The surface covered here belongs to the SWIM-type domain-containing protein: a patch of neighbouring strands with flanking loops, where greasy side chains sit beside acidic, basic and polar ones. The binder is a nanobody, a single antibody domain that reaches its target through three loops, CDR1 to CDR3. Structures and outcomes alike come from computation, not measurement, so whether any of these designs binds is unknown.

Target sequence: MQEKLKKAKKLVREGKVKIDLISRARIYFQVEGESEVHTVILDRERNRWSCDCAYFALKEKECSHILAAKIFLKKNLRK

Starting nanobody: QVQLVESGGGLVQAGGSLTLSCVASGRTVSDYAMGWFRQAPGKEREFVAAITGRGSTTNYADSVKGRFTISRDDAKNTVYLQMNSLKPEETAVYYCAALERIRPVDDADGYDYWGQGTQVTVSS

Here is the predicted structure of the unmutated complex.
């Protein structure tokens, strides 16, 4: 948990999280990992997060990319 | 300010294809998103497609997925809408629009600049 949070905060701090597209139903993020850019999706109708990374694909649990997108969104949504 | 000018509309038979163009002047195409909307007589303006500048991510209305393709050419300040397998129900004025702030791309109320529109007529 603390390791994921540290990674996620670093991603946000380094400007590696971007909102790519917002629709009324979904928010699409691009999160730059060490080797690849990952797509993180918030489905606002179901309040569900997903990521295309291997960790999420295998575990279906919050990865550092999702956590980074959550932190980013909380900081920027109030604007 | 940004001016948007649509072109490429016209009369086409059902099942046919058209490519719409939207040229931005005054400034570059929006850094966040460009969208296409349409309005048939007596109906509200309807979302068709949008494309972002960052990842060139696209979003389509369900009714046009697989048949329409939005693209952008930043060097030409132009956004395109390729429309294939057109249906008579898609007869409308098609509008290009620019979204300068991070807002839902499928919500017309959030768009900052609008073109004058180009008529597309699909005959049966």

Residues are numbered sequentially along each chain shown. In the starting model, the target offers D20, L21, I22 and S23 on a strand, with I19 beside them and R24 in a loop. From the binder's CDR2, T52 and T57 hydrogen-bond to D20 and rest against L21, which N59 also touches. From CDR3, I102 covers I19 and I22, P104 lies over I22, S23 and R24, and V105 meets L21 while pairing backbone to backbone with I22. D106 forms a salt bridge with R24 and hydrogen-bonds to its backbone, with D107 alongside. In CDR1, Y32 hydrogen-bonds to the backbone of I22. This design is the first template.

### Variant 1: positions 32, 104, 106 and 107

Y32W + P104E + D106W + D107S scores far below the template, which stays. The model no longer places the binder with confidence, so only the old contacts can be read. Two of the mutations remove acids that face the target's R24, and the lost negative charge probably hurts, though the four changes cannot be separated.

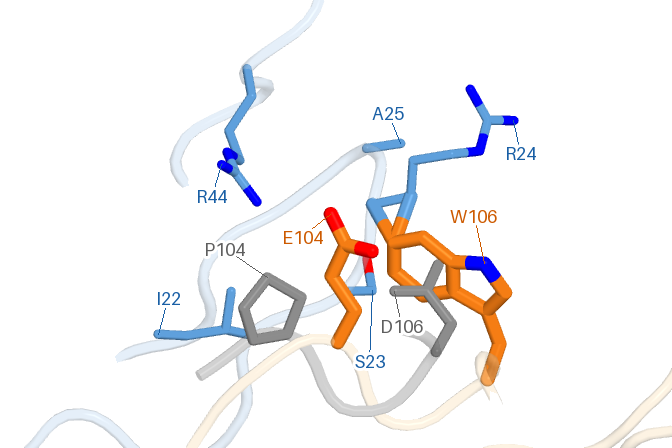
P104E and D106W near target residues I22, S23, R24, A25 and R44, with the old side chains gray, the new ones orange and the target blue. In every panel, a dashed line is a polar contact in that particular model; a bond that most other predictions lack is treated as absent in the text.

### Variant 2: positions 32, 54, 105 and 106

Y32L + R54Y + V105T + D106Q also scores far below the template, and is set aside. Again there is no trustworthy placement. V105 had covered the target's L21, and D106 had bridged to R24; glutamine is neutral, so it cannot replace that salt bridge. R54, in CDR2, had only grazed K18, I19 and D20. The blame remains shared.

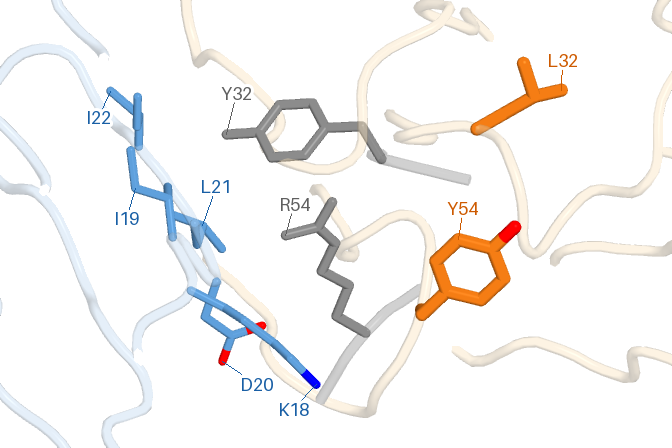
R54Y and Y32L laid onto the template's pose, near target residues K18, I19, D20, L21 and I22.

### Variant 3: positions 102 and 103

I102W + R103L, both in CDR3, scores above the template, and both mutations are carried forward. W102 covers the same I19 and I22 that I102 did, and residue 103 still only grazes I22. The contacts therefore do not explain the gain, nor show which mutation brings it.

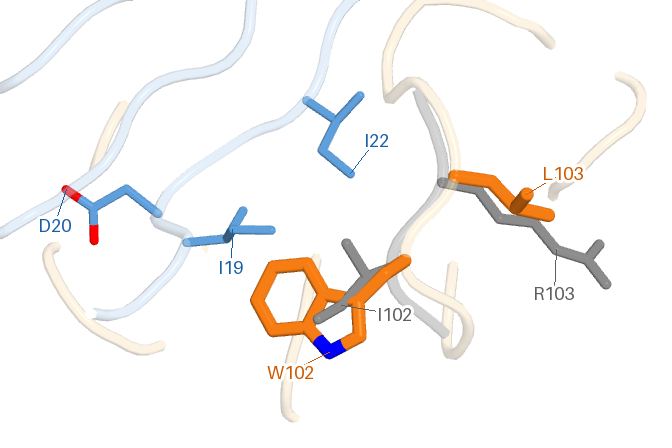
I102W and R103L near target residues I19, D20 and I22.

### Variant 4: positions 54 and 106

R54P + D106N scores far below the new template and is dropped. Its binding pose is uncertain. Asparagine is close to aspartate in size but carries no charge, so the lost salt bridge to the target's R24 is a likely contributor. R54P, which alters a residue that merely brushes K18 and I19, cannot be excluded.

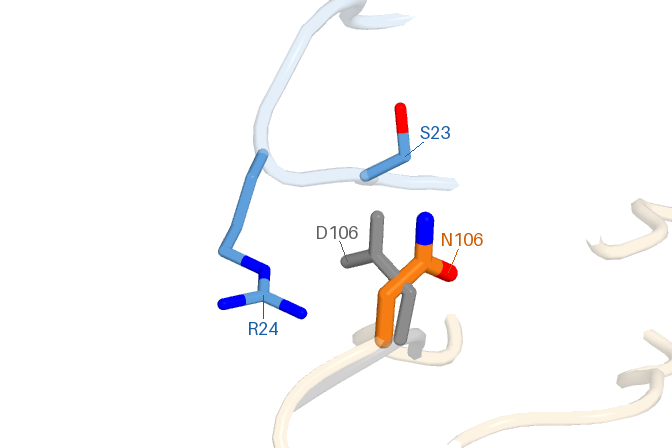
D106N laid onto the template's pose, near target residues S23 and R24.

### Variant 5: positions 31, 52, 57 and 104

D31E + T52S + T57S + P104E scores level with the template, which is kept. S52 and S57 both hydrogen-bond to the target's D20, as serine retains threonine's hydroxyl. E104 stays over I22, S23 and R24 and adds a salt bridge with R44. Meanwhile Y32 loses its bond to I22, and N59 exchanges L21 for a hydrogen bond to Y28. Position 31 has no steady contact either way. Gains and losses may simply offset each other.

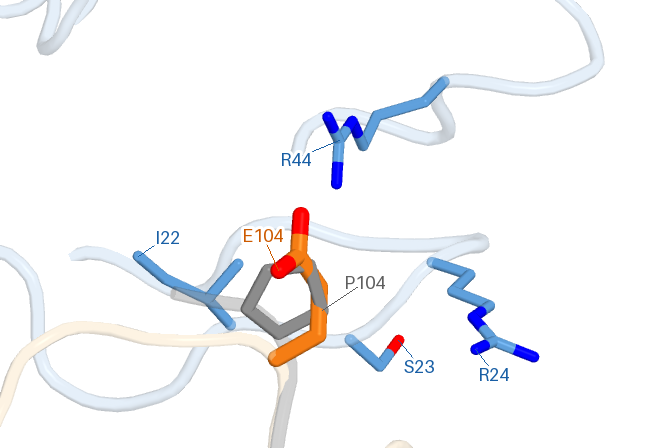
P104E near target residues I22, S23, R24 and R44.

### Variant 6: positions 57 and 106

T57V + D106N is computed to be strongly unfavorable, and the template stands. No reliable pose emerges. Valine has no hydroxyl, so the side-chain hydrogen bond from T57 to the target's D20 cannot survive; D106N again removes the charge facing R24. Either loss, or both, could matter.

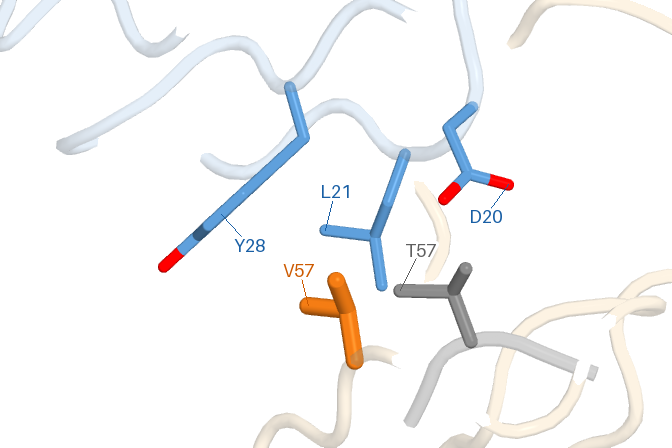
T57V near target residues D20, L21 and Y28.

### Variant 7: positions 105 and 107

V105L + D107Y scores far below the template and goes no further. The modelled placement is unreliable. Leucine is as greasy as valine but larger, and may fit less well against the target's L21; D107Y, for its part, removes an acid resting on R24. The pair cannot be untangled.

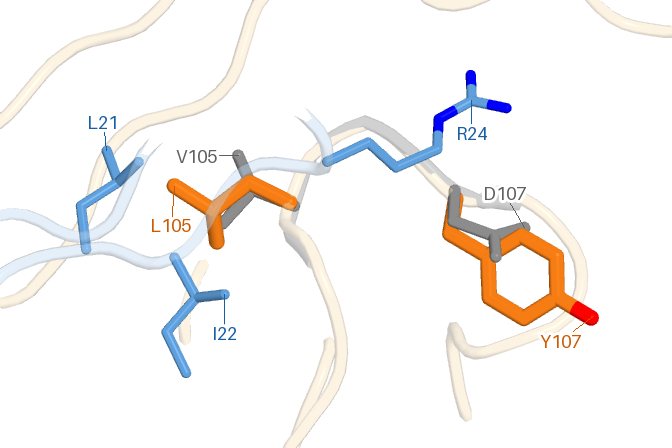
V105L and D107Y laid onto the template's pose, near target residues L21, I22 and R24.

### Variant 8: positions 52, 58, 103 and 106

T52W + T58Y + L103T + D106W falls far below the template, which is retained. The model gives no dependable pose. T52 had rested on the target's L21, while T58 and L103 had made only glancing contact. The clearest loss is D106's negative charge beside R24, but three other mutations accompany it.

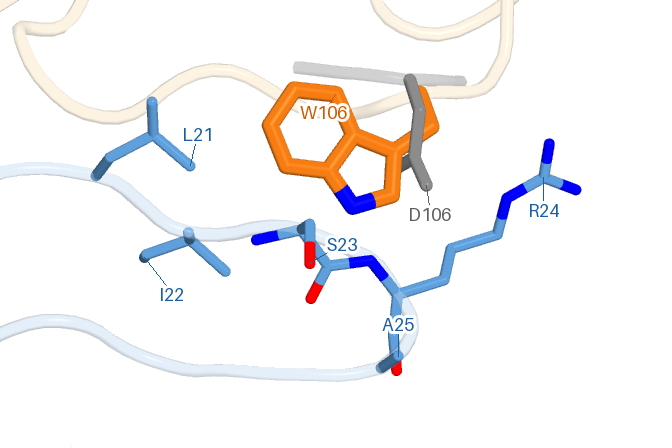
D106W laid onto the template's pose, near target residues L21, I22, S23, R24 and A25.

### Variant 9: positions 32, 52, 54 and 55

Y32F + T52V + R54M + G55L scores below the template, by a smaller margin than the far-below variants, and is not adopted. V52 still covers the target's L21, and L55 newly reaches Q30. F32 lacks the hydroxyl that bonded to I22, but variant 5 lost that bond at no net cost. The contacts leave the drop largely unexplained.

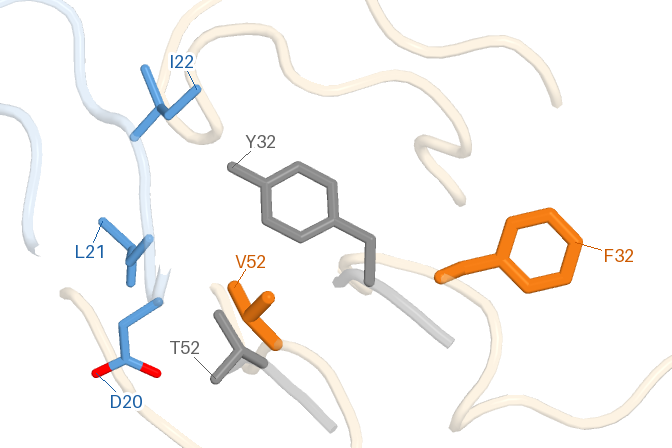
T52V and Y32F near target residues D20, L21 and I22.

### Variant 10: positions 52, 54, 56 and 104

T52S + R54S + S56F + P104Y scores above the template, and all four mutations are carried forward. S52 hydrogen-bonds to the target's D20, S54 to D20 and Q30, and F56 covers Q30, which the template left untouched by any steady contact. Y104 keeps P104's place over I22, S23 and R24. There are costs: Y32 loses its bond to I22, W102 leaves I22, and the binder's K65 comes near the like-charged R26. The added polar contacts in CDR2 may outweigh these, but no single mutation can claim the gain.

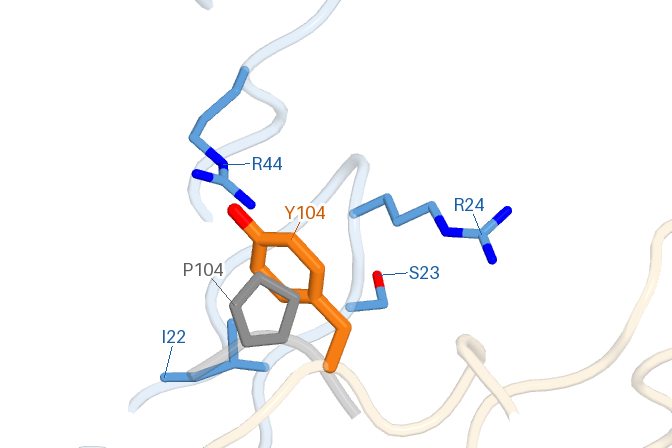
P104Y near target residues I22, S23, R24 and R44.

### Variant 11: position 104

Y104H, a single mutation, scores level with the new template, which stays. H104 keeps S23 and R24 but gives up I22, while W102 regains I22 and D107 leaves R24. Both side chains are aromatic rings with some polarity, which may be why the exchange is tolerated.

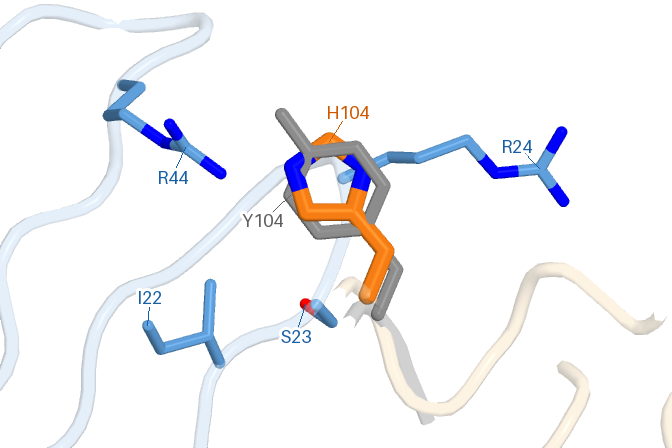
Y104H near target residues I22, S23, R24 and R44.

### Variant 12: positions 51 and 58

I51A + T58Q leaves the score about where it was, and the template is kept. Residue 51 only grazes the target's L21, with isoleucine or alanine alike. Q58 skims L21 and Y28, where T58 skimmed Y28 alone. With so little contact at stake, little change is unsurprising.

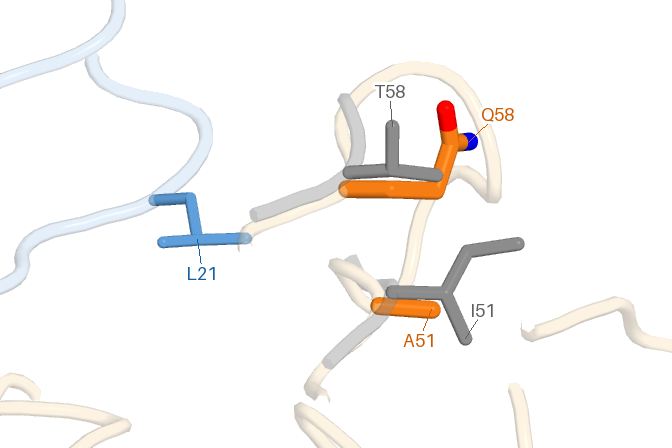
T58Q and I51A near target residue L21.

### Variant 13: position 102

W102Y, alone in CDR3, matches the template without surpassing it, so W102 remains. Tyrosine still covers the target's I19 but gives up D20. Both are large aromatic side chains, which probably accounts for the similar result.

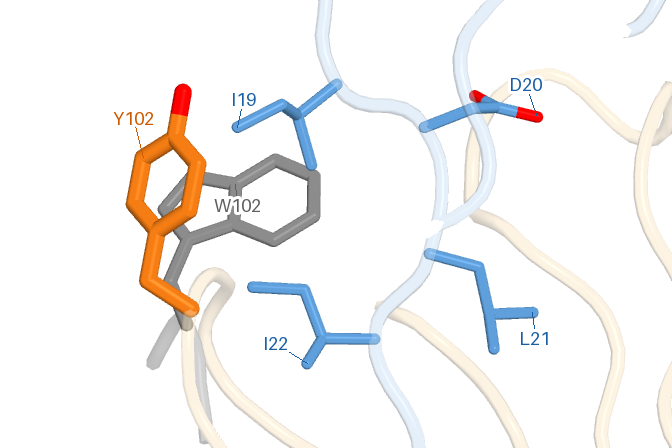
W102Y near target residues I19, D20, L21 and I22.

### Variant 14: positions 51 and 58

I51L + T58F is again computed to be neutral, and is not carried forward. L51 grazes the target's L21 as I51 did, and F58 merely skims L21 and Y28. W102 recovers I22, yet the score does not rise. These positions appear to sit at the margin of the interface.

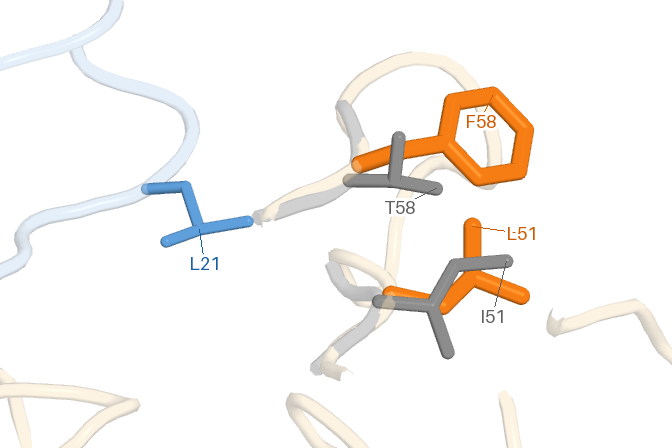
T58F and I51L near target residue L21.

### Variant 15: positions 31, 54, 104 and 105

D31R + S54R + Y104D + V105L scores far below the template and is rejected. No confident placement remains. S54 had hydrogen-bonded to the target's D20 and Q30, Y104 had covered I22, S23 and R24, and V105 had met L21 and S23. Aspartate is much smaller than tyrosine and probably covers less, but the mutations are not isolated.

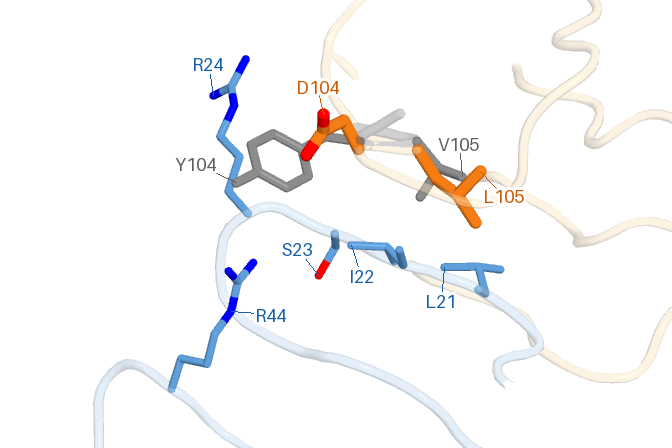
Y104D and V105L laid onto the template's pose, near target residues L21, I22, S23, R24 and R44.

### Variant 16: positions 54, 56, 57 and 104

S54R + F56G + T57S + Y104E is computed to be highly unfavorable, so the template holds. This time the contacts can be read. S57 keeps every contact of T57, and E104 keeps those of Y104 while adding a salt bridge with the target's R44. The visible losses are S54's hydrogen bonds to D20 and Q30 and F56's cover of Q30. Glycine has no side chain with which to supply that cover, which may be part of the reason.

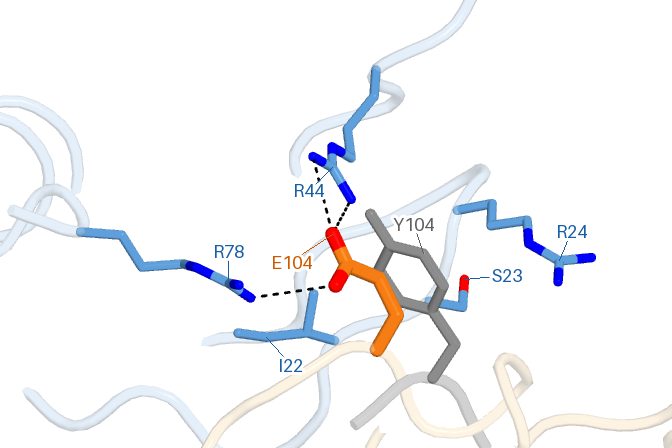
Y104E near target residues I22, S23, R24, R44 and R78.

### Variant 17: positions 52, 56, 57 and 104

S52I + F56G + T57S + Y104D lands far below the template, which remains in place. The pose is not dependable. Isoleucine cannot make the side-chain hydrogen bond that S52 offers the target's D20, and F56G again strips the cover from Q30. Which loss weighs more is unknown.

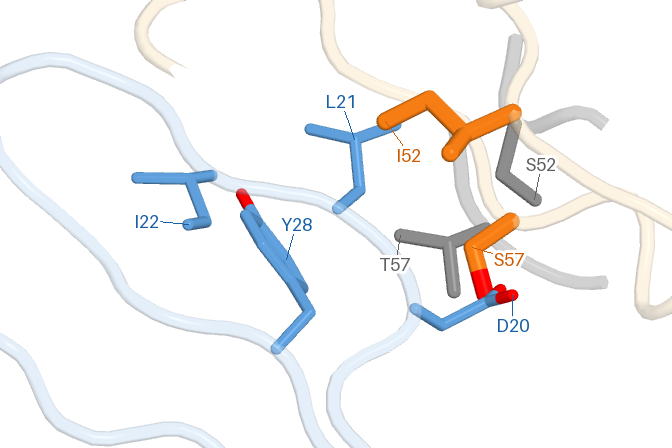
T57S and S52I laid onto the template's pose, near target residues D20, L21, I22 and Y28.

### Variant 18: positions 54, 57, 59 and 105

S54G + T57N + N59D + V105T scores far below the template and is discarded, despite some new contacts. D59 gains a salt bridge with the target's R26 and a hydrogen bond to S23, and T105 adds a side-chain bond to the backbone of I22. Against that, G54 has no side chain to bond D20 or Q30, and N57 loses its backbone bond to D20. Those losses may count for more, though the contacts do not prove it.

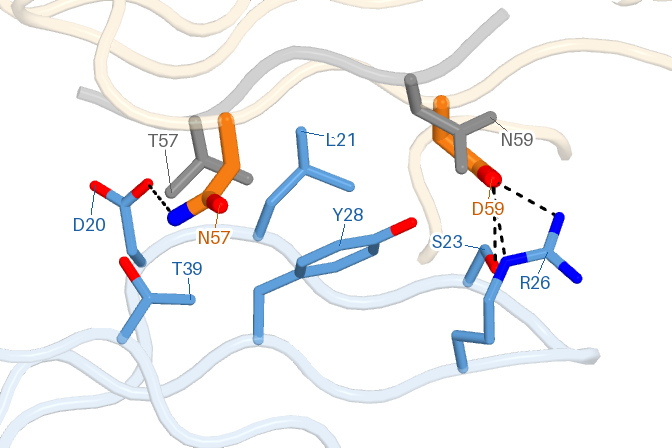
T57N and N59D near target residues D20, L21, S23, R26, Y28 and T39.

### Variant 19: position 102

W102L, a single mutation, scores above the template and is carried forward. L102 covers the target's I19 and I22, whereas W102 lay on I19 and D20. Leucine is wholly nonpolar, so it plausibly suits two isoleucines better than it would the acidic D20.

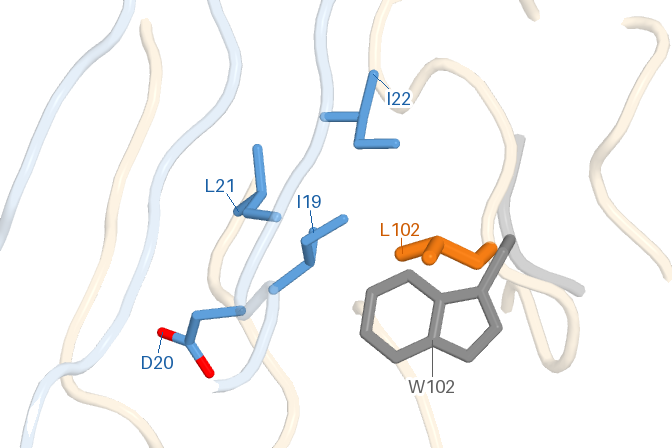
W102L near target residues I19, D20, L21 and I22.

### The best design

The best design overall is this last one, computed to be far more favorable than the start. It carries T52S, R54S, S56F, I102L, R103L and P104Y, and its predicted interface is moderately confident.

Best nanobody: QVQLVESGGGLVQAGGSLTLSCVASGRTVSDYAMGWFRQAPGKEREFVAAISGSGFTTNYADSVKGRFTISRDDAKNTVYLQMNSLKPEETAVYYCAALERLLYVDDADGYDYWGQGTQVTVSS

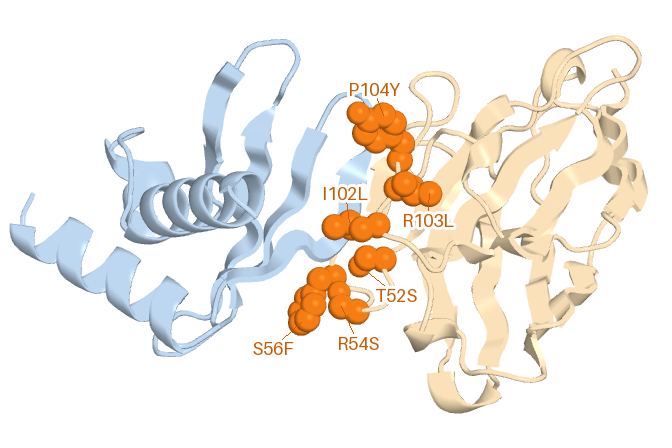
The whole complex, with the target pale blue, the binder pale orange and the side chains that differ from the start as orange spheres.

### What this target wants from a binder

The predictions favor a CDR2 that meets D20 and Q30 with small polar side chains. Serine does this at 52 and 54, while threonine or serine serves at 57. Bulky or greasy replacements at 52, arginine or glycine at 54, and valine or asparagine at 57 appear only in variants that score lower, always with other mutations. F56 adds cover over Q30, and both variants that remove it fall far below. N59 is best left as it is, since its one replacement comes in a failing group.

In CDR3, position 102 wants a nonpolar side chain for I19 and I22. Leucine is the best supported, having gained on its own, while tyrosine only equals tryptophan. Position 104 accepts tyrosine or histidine over S23 and R24; glutamate gives mixed results, and aspartate occurs only in poor combinations. V105 should stay, as leucine and threonine there both accompany large drops.

The acids facing R24 deserve the most caution. Every variant that replaces D106 or D107 scores far below its template, though never as a lone mutation, so keeping both is the safer course. Y32 is less clear: its replacements all sit in losing variants, yet its bond to I22 can vanish without harm. Positions 51 and 58 offer little to gain. A new salt bridge, such as those to R44 or R26, does not by itself rescue a design that loses its contacts with D20 and Q30.